# Reading a minibinder interface on lumazine synthase

Our starting design is a 68-residue, three-helix minibinder set against 6,7-dimethyl-8-ribityllumazine synthase, an enzyme of riboflavin biosynthesis.

Target: MISKKIIEHKKLNGNKLRIGIVKAQWNNSITDNLLAGCLKSLSNAGVNKKNIFVLEVPGSFELPFSAQKIIKEKRVDVVIVLGCLIKGETRHDEYIAQAVSQGIMRLGLETGVPVIFGVLTCQIEKQAIDRSVGENNHGYFWGEAGVAMGLLKKNKT

Starting binder: MLSEKEIDEIFKEYMERMIKLFGVDPNDPDDKDLLDRYVESQYESFSDAFKGYPDPDLLLEFLDKIFN

Predicted starting complex, target first:
Amino acid sequence: MISKKIIEHKKLNGNKLRIGIVKAQWNNSITDNLLAGCLKSLSNAGVNKKNIFVLEVPGSFELPFSAQKIIKEKRVDVVIVLGCLIKGETRHDEYIAQAVSQGIMRLGLETGVPVIFGVLTCQIEKQAIDRSVGENNHGYFWGEAGVAMGLLKKNKT
Amino acid sequence: MLSEKEIDEIFKEYMERMIKLFGVDPNDPDDKDLLDRYVESQYESFSDAFKGYPDPDLLLEFLDKIFN
């Protein structure tokens, strides 16, 4: 196992990071679990609670707009957007997923503030549940990605 | 409908622009470690969202407009 011999992830220290989180209320039980996982990874990385700014929006379509608002108002080092889209819940699920992903790409490139795209797009609800609980909670991984990119941004300014 | 190859190309172009924007140094192992943690989680998220996109040319034009 060559990779195990060479690489070990070092512990990150996020104690000076300002982190924005925007959580969609659509599929709220799933997105609450994502938020809990995200907050756990931020805490494990030493992010101070007073430097975490959380905003809730009705659905995933509103995530890019509200992420831009947090960037302007809270001077954050990174934003994490959290949402869940399950195929068939609306007639427009695919278009919403595509519009949000494009909006997040544009926002990061235009503002120079990293934005973590934390939106589950799943075929069935069980897939979304399985990715929002326990050791496979994607919110935890997205919080880790947020700390990493927040540090990358902060180290270069 | 976007193919897997097209999705890979879009994500690769996005990452190249992010690397330039944030000044990632390819010779700095700390920069690489931080970026790798992002890539591990984000390719899946964006790839899942791009599936079913009706016109891949519009998305590629969108990325070009952001840099031009």

The binder's first helix lays Tyr14, Met18, Leu21 and Phe22 over a patch around the target's Leu109. Its second helix runs along the target strand carrying Ile116 and Phe117, and its third rests on the target's Gln102 and Arg106.

All structures and effects on binding here are computational predictions, not measurements. Each mutant is compared with the parent sequence, meaning the best design so far.

## Leu63 to Ala

If the binder is given Leu63 to Ala, it is predicted to bind no differently. The leucine only grazes the target's Met105, and alanine makes no lasting contact, so little seems to depend on this side chain. The parent stays.

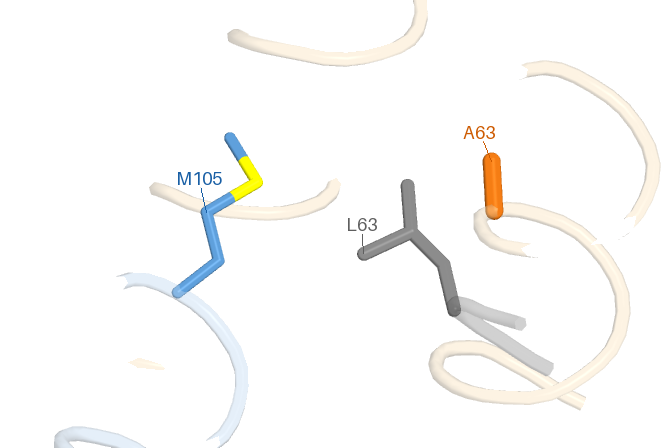
Leu63 to Ala near the target's Met105, with the old side chain gray, the new one orange and target residues blue. Each close-up shows one of several predicted models, with close polar atoms joined by dashes; the text goes by what most predictions agree on, which may be fewer bonds.

## Leu59 to Ser

For Leu59 to Ser, the predicted call is reduced binding. Leucine rests against the target's Gln102, while the small, polar serine loses touch, and the binder's Phe62 leaves the target's Arg106. Bulk here probably helps seat the third helix. We keep leucine.

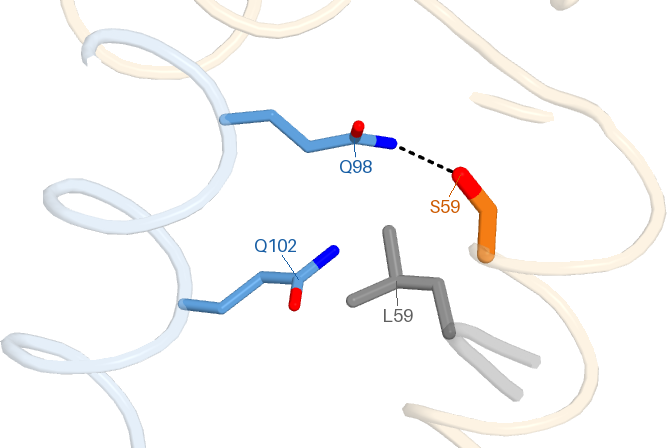
Leu59 to Ser beside the target's Gln98 and Gln102.

## Tyr14 to Leu and Glu44 to Pro

Against the target, the form with Tyr14 to Leu and Glu44 to Pro is predicted to perform worse than the parent. Leucine retains tyrosine's contacts with the target's Met105 and Leu109, and proline gives up only a faint touch on the target's His138. The contacts offer no clear explanation, and neither mutation is kept.

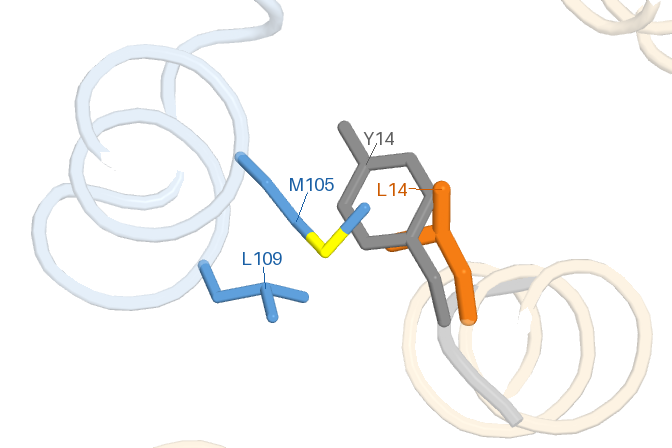
Tyr14 to Leu beside the target's Met105 and Leu109.

## Tyr38 to Arg

The binder bearing Tyr38 to Arg is predicted to underperform the parent by a wide margin and is dropped. Tyrosine covers the target's Ile116 and Met149, a greasy surface that would plausibly resist a buried charge. The mutant cannot be placed reliably, so its contacts are unknown.

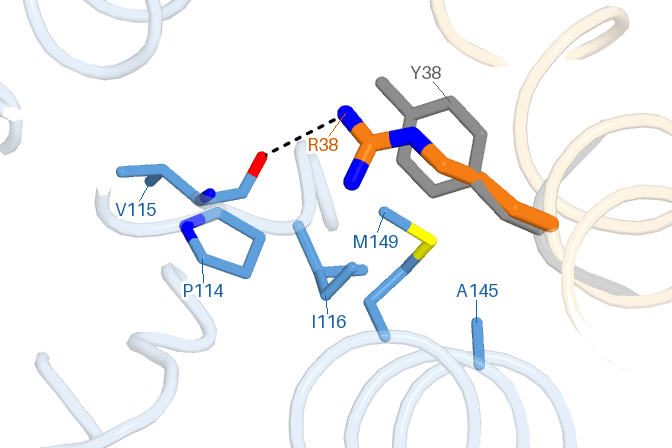
Tyr38 to Arg among the target's Pro114, Val115, Ile116, Ala145 and Met149.

## Tyr14 to Ile

Given Tyr14 to Ile, the binder is expected to bind far worse. Isoleucine holds the target's Met105 but misses Leu109, and the binder's Leu21 leaves the target's Gly112. A short, branched side chain apparently cannot span this patch. Tyrosine stays.

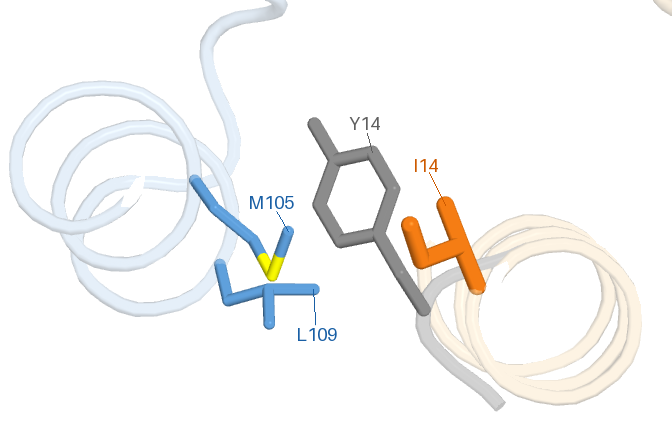
Tyr14 to Ile against the target's Met105 and Leu109.

## Tyr14 to Lys

The prediction for Tyr14 to Lys is sharply reduced binding. Lysine also reaches the target's Met105 without Leu109, and it brings charge to a nonpolar site. Tyrosine stays, outranking every replacement tried, perhaps because its broad ring covers both residues.

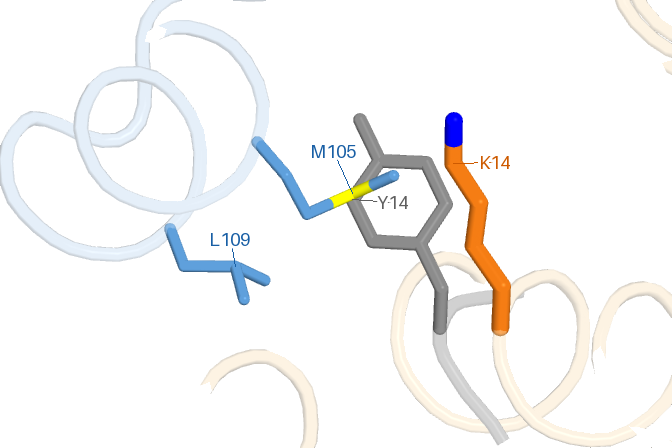
Tyr14 to Lys near the target's Met105 and Leu109.

## Phe22 to Arg and Glu44 to Tyr

The form with Phe22 to Arg and Glu44 to Tyr is predicted to perform far worse than the parent. Phenylalanine nestles among the target's Gly112, Val113, Pro114 and Met149. Arginine hydrogen-bonds to the backbone there, possibly a poor trade for a buried ring, while Tyr44 finds no stable partner. Their effects cannot be separated, and both are dropped.

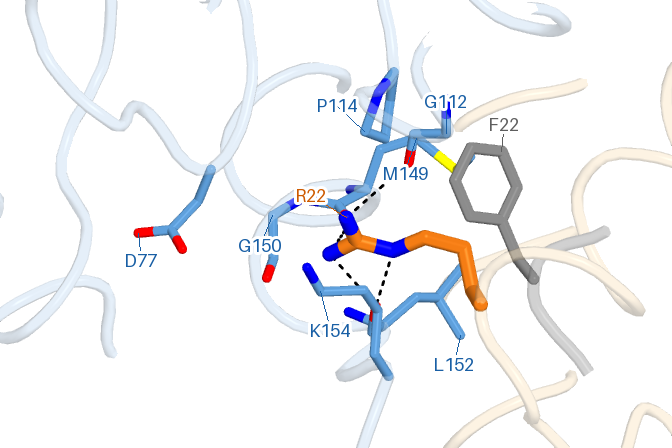
Phe22 to Arg among target residues including Gly112, Pro114, Met149, Leu152 and Lys154.

## Arg37 to Glu and Phe50 to Met

The binder bearing Arg37 to Glu and Phe50 to Met falls far below the parent in predicted binding. Arginine's hydrogen bond to the backbone of the target's Lys10 disappears, and glutamate sits near the target's like-charged Glu144. Methionine merely skims the target's Met105, where phenylalanine lay snugly. Either could hurt, and neither is kept.

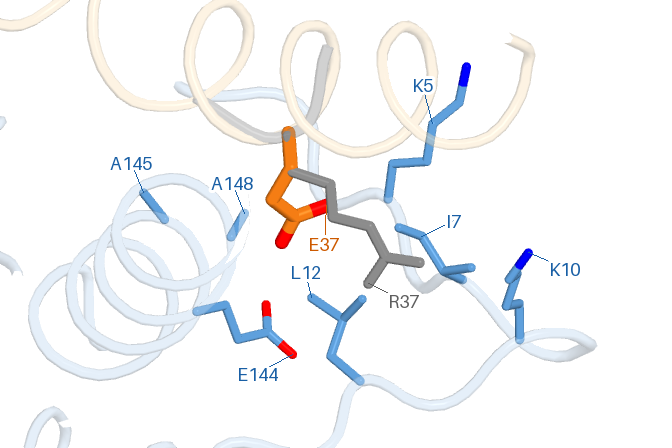
Arg37 to Glu near target residues including Lys10, Leu12, Glu144 and Ala148.

## Asp25 to Ser and Tyr38 to Leu

With Asp25 to Ser and Tyr38 to Leu, the binder is predicted to bind worse. Serine loses only a marginal contact with the target's Lys156, while leucine keeps the target's Met149 but misses Ile116. The missing ring is the likelier cause, though this mutant does not isolate it. The parent stays.

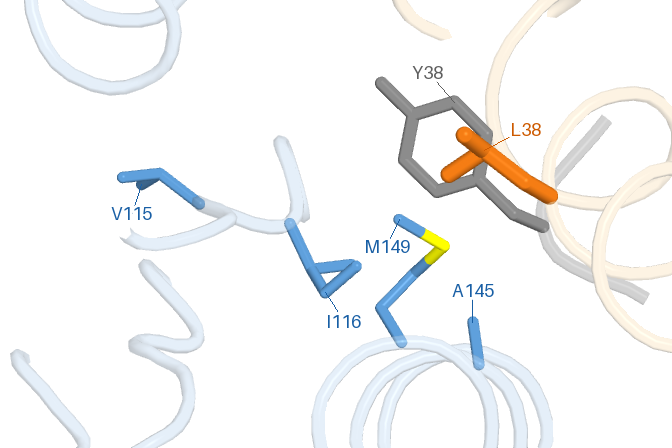
Tyr38 to Leu beside the target's Val115, Ile116, Ala145 and Met149.

## Met18 to Leu and Ser45 to Pro

For Met18 to Leu with Ser45 to Pro, the predicted call is greatly enhanced binding. Leucine preserves methionine's contact with the target's Leu109. Serine hydrogen-bonds to the target's Trp142 and the backbone of Phe117, whereas proline lays its nonpolar ring against both aromatic residues.

Neighboring contacts rearrange too. The binder's Ser41 gains a backbone hydrogen bond to the target's Trp142, and Glu44 replaces Asp48 as the salt-bridge partner of the target's Arg131 while also bonding to His138. Backbone bonds to the target's Thr121 are lost. Proline often disrupts helices, but here it may reseat this one favorably. Neither mutation is tested alone, so the credit belongs to the pair, which enters the parent sequence.

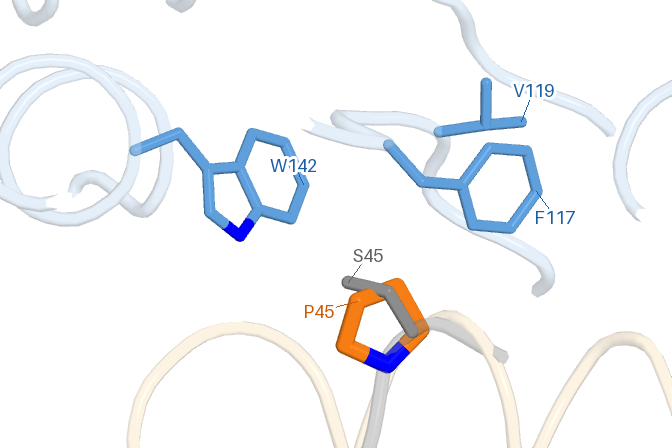
Ser45 to Pro beside the target's Phe117, Val119 and Trp142.

## Gln42 to Ile

The Gln42 to Ile form is predicted to perform far worse than the new parent. Glutamine lies along the target's Ile116 and Phe117 and hydrogen-bonds to the latter's backbone. Isoleucine loses that bond and hardly reaches either residue, suggesting that the exposed strand needs a polar partner. Glutamine stays.

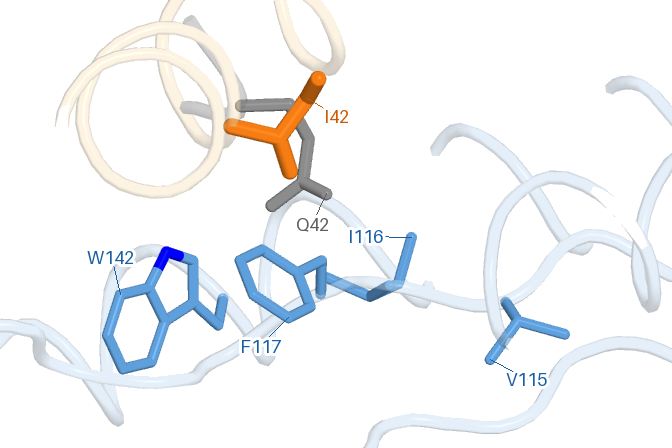
Gln42 to Ile near the target's Val115, Ile116, Phe117 and Trp142.

## Pro54 to Arg

The binder bearing Pro54 to Arg is expected to underperform the parent. Proline just brushes the target's Gln98, whereas arginine forms a salt bridge with the target's Glu94. That gain does not explain the result, though proline may usefully stiffen the loop. We keep it.

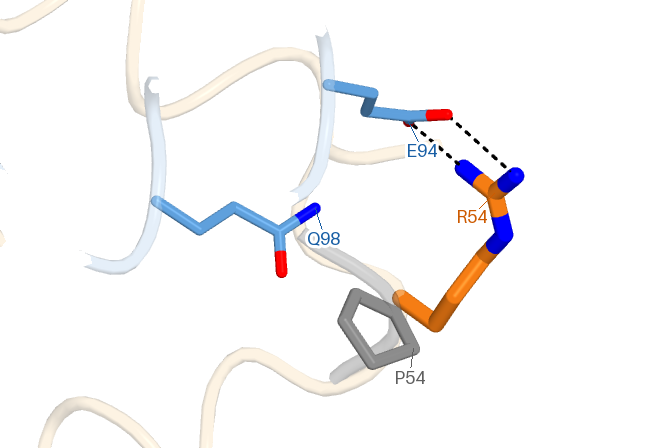
Pro54 to Arg beside the target's Glu94 and Gln98.

## Gln42 to Ile and Tyr53 to Met

Given Gln42 to Ile and Tyr53 to Met, the binder is expected to bind far worse. Isoleucine again loses the bond to the target's Phe117. Methionine keeps the target's Gln98 but gives up tyrosine's contact and hydrogen bond with Gln102. Since Ile42 alone causes a large predicted drop, methionine's share is unclear. Both are discarded.

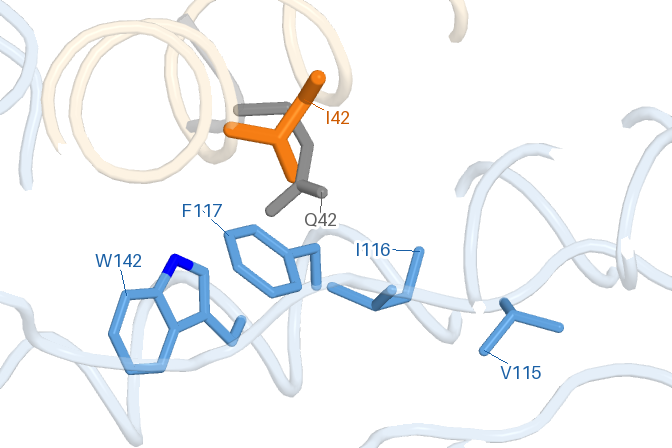
Gln42 to Ile, from the double mutant, near the target's Val115, Ile116, Phe117 and Trp142.

## Leu21 to Ile

Leu21 to Ile is predicted to do essentially nothing to binding. Isoleucine gives up the target's Gly112 but still covers Leu109, which may be the contact that matters here. The parent keeps leucine.

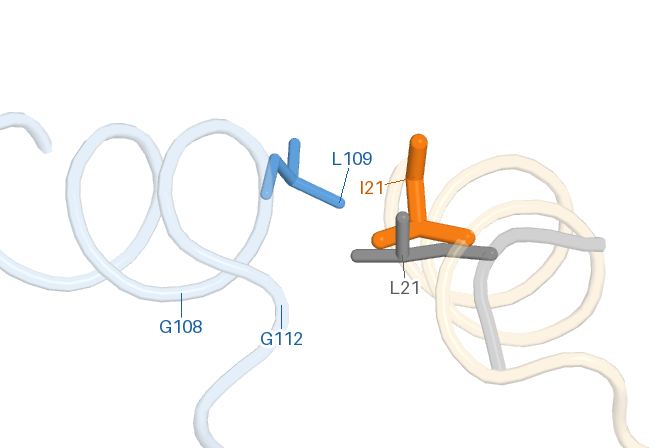
Leu21 to Ile beside the target's Gly108, Leu109 and Gly112.

## Arg37 to Gln

The Arg37 to Gln form is predicted to perform on a par with the parent and is not adopted. Glutamine touches the target's His9 and Ala148 but loses Leu12, and the binder's Asp33 takes over the bond to the target's Lys10 backbone. Positive charge therefore seems dispensable here.

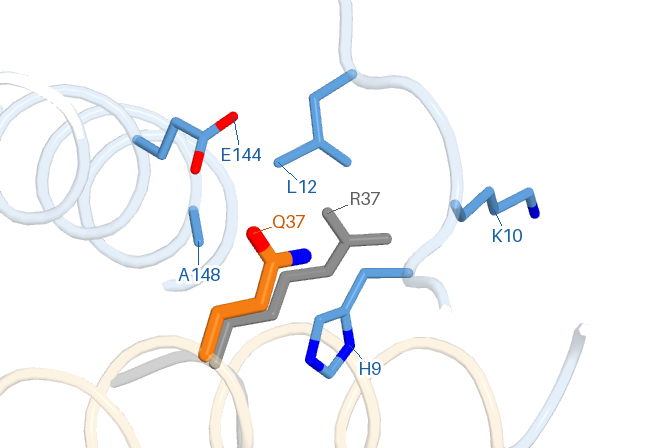
Arg37 to Gln among the target's His9, Lys10, Leu12, Glu144 and Ala148.

## Phe50 to Ala

The binder bearing Phe50 to Ala is predicted to underperform the parent badly. Alanine cannot reach the target's Met105, and the binder's Phe62 and Ile66 lose the target's Met105 and Leu109, respectively. The ring seems to support a whole hydrophobic cluster, consistent with the earlier mutant containing Met50. Phenylalanine stays.

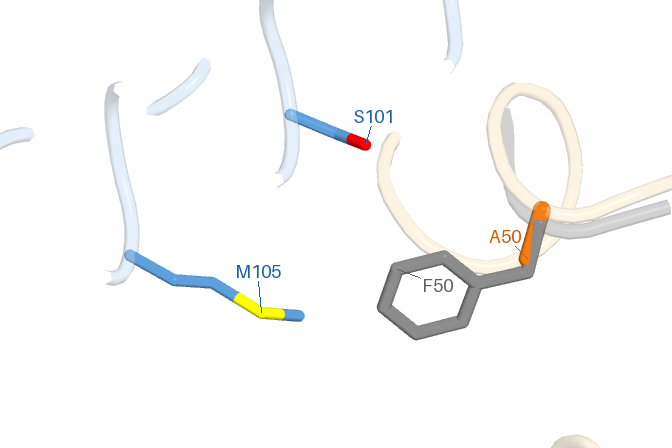
Phe50 to Ala beside the target's Ser101 and Met105.

## Leu35 to Phe

If the binder is given Leu35 to Phe, it is predicted to bind better. Leucine has no persistent target contact, while the larger ring reaches the target's Met149 and Leu152. The added nonpolar burial apparently outweighs the binder's Val24 leaving Leu152. This mutation is carried forward.

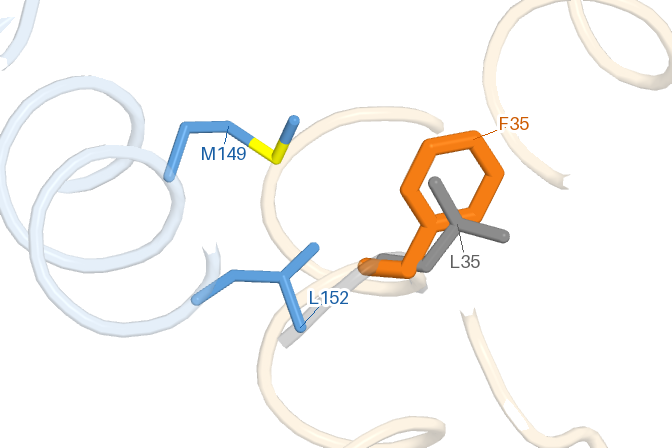
Leu35 to Phe beside the target's Met149 and Leu152.

## What this target wants

The best design combines Met18 to Leu, Ser45 to Pro and Leu35 to Phe. It is predicted to bind far better than the starting design, with a confidently modelled interface.

Final binder: MLSEKEIDEIFKEYMERLIKLFGVDPNDPDDKDLFDRYVESQYEPFSDAFKGYPDPDLLLEFLDKIFN

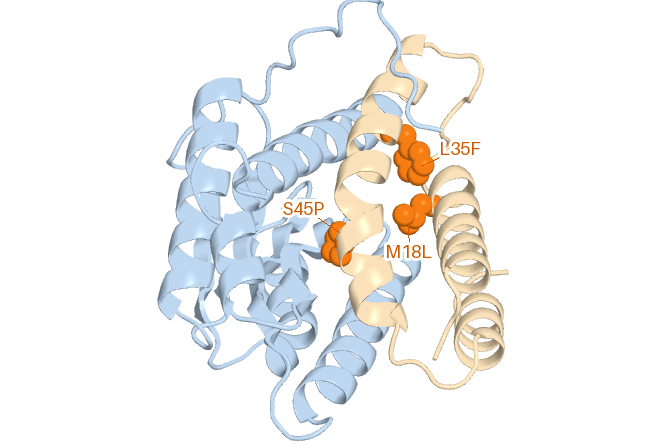
The final complex, with the target pale blue, the binder pale orange and side chains that differ from the start as orange spheres.

The predictions favor aromatic rings on the target's nonpolar patches: the binder's Tyr14 and Phe50 around Met105 and Leu109, and its Phe35 and Tyr38 around Met149, probably joined by Phe22. Along the target's Phe117 and Trp142, they favor a hydrogen-bonding Gln42 and, as a pair with Leu18, a nonpolar Pro45. The binder's Leu59 and Pro54 are also worth keeping, whereas positions 21, 37 and 63 tolerate isoleucine, glutamine and alanine, respectively.

The predictions argue against shrinking the aromatic anchors, placing charge on nonpolar patches, or trading Gln42's backbone bond for a hydrophobic side chain. Acid near the target's Glu144 is suspect, though never tested alone, and a new salt bridge is no guarantee of better predicted binding.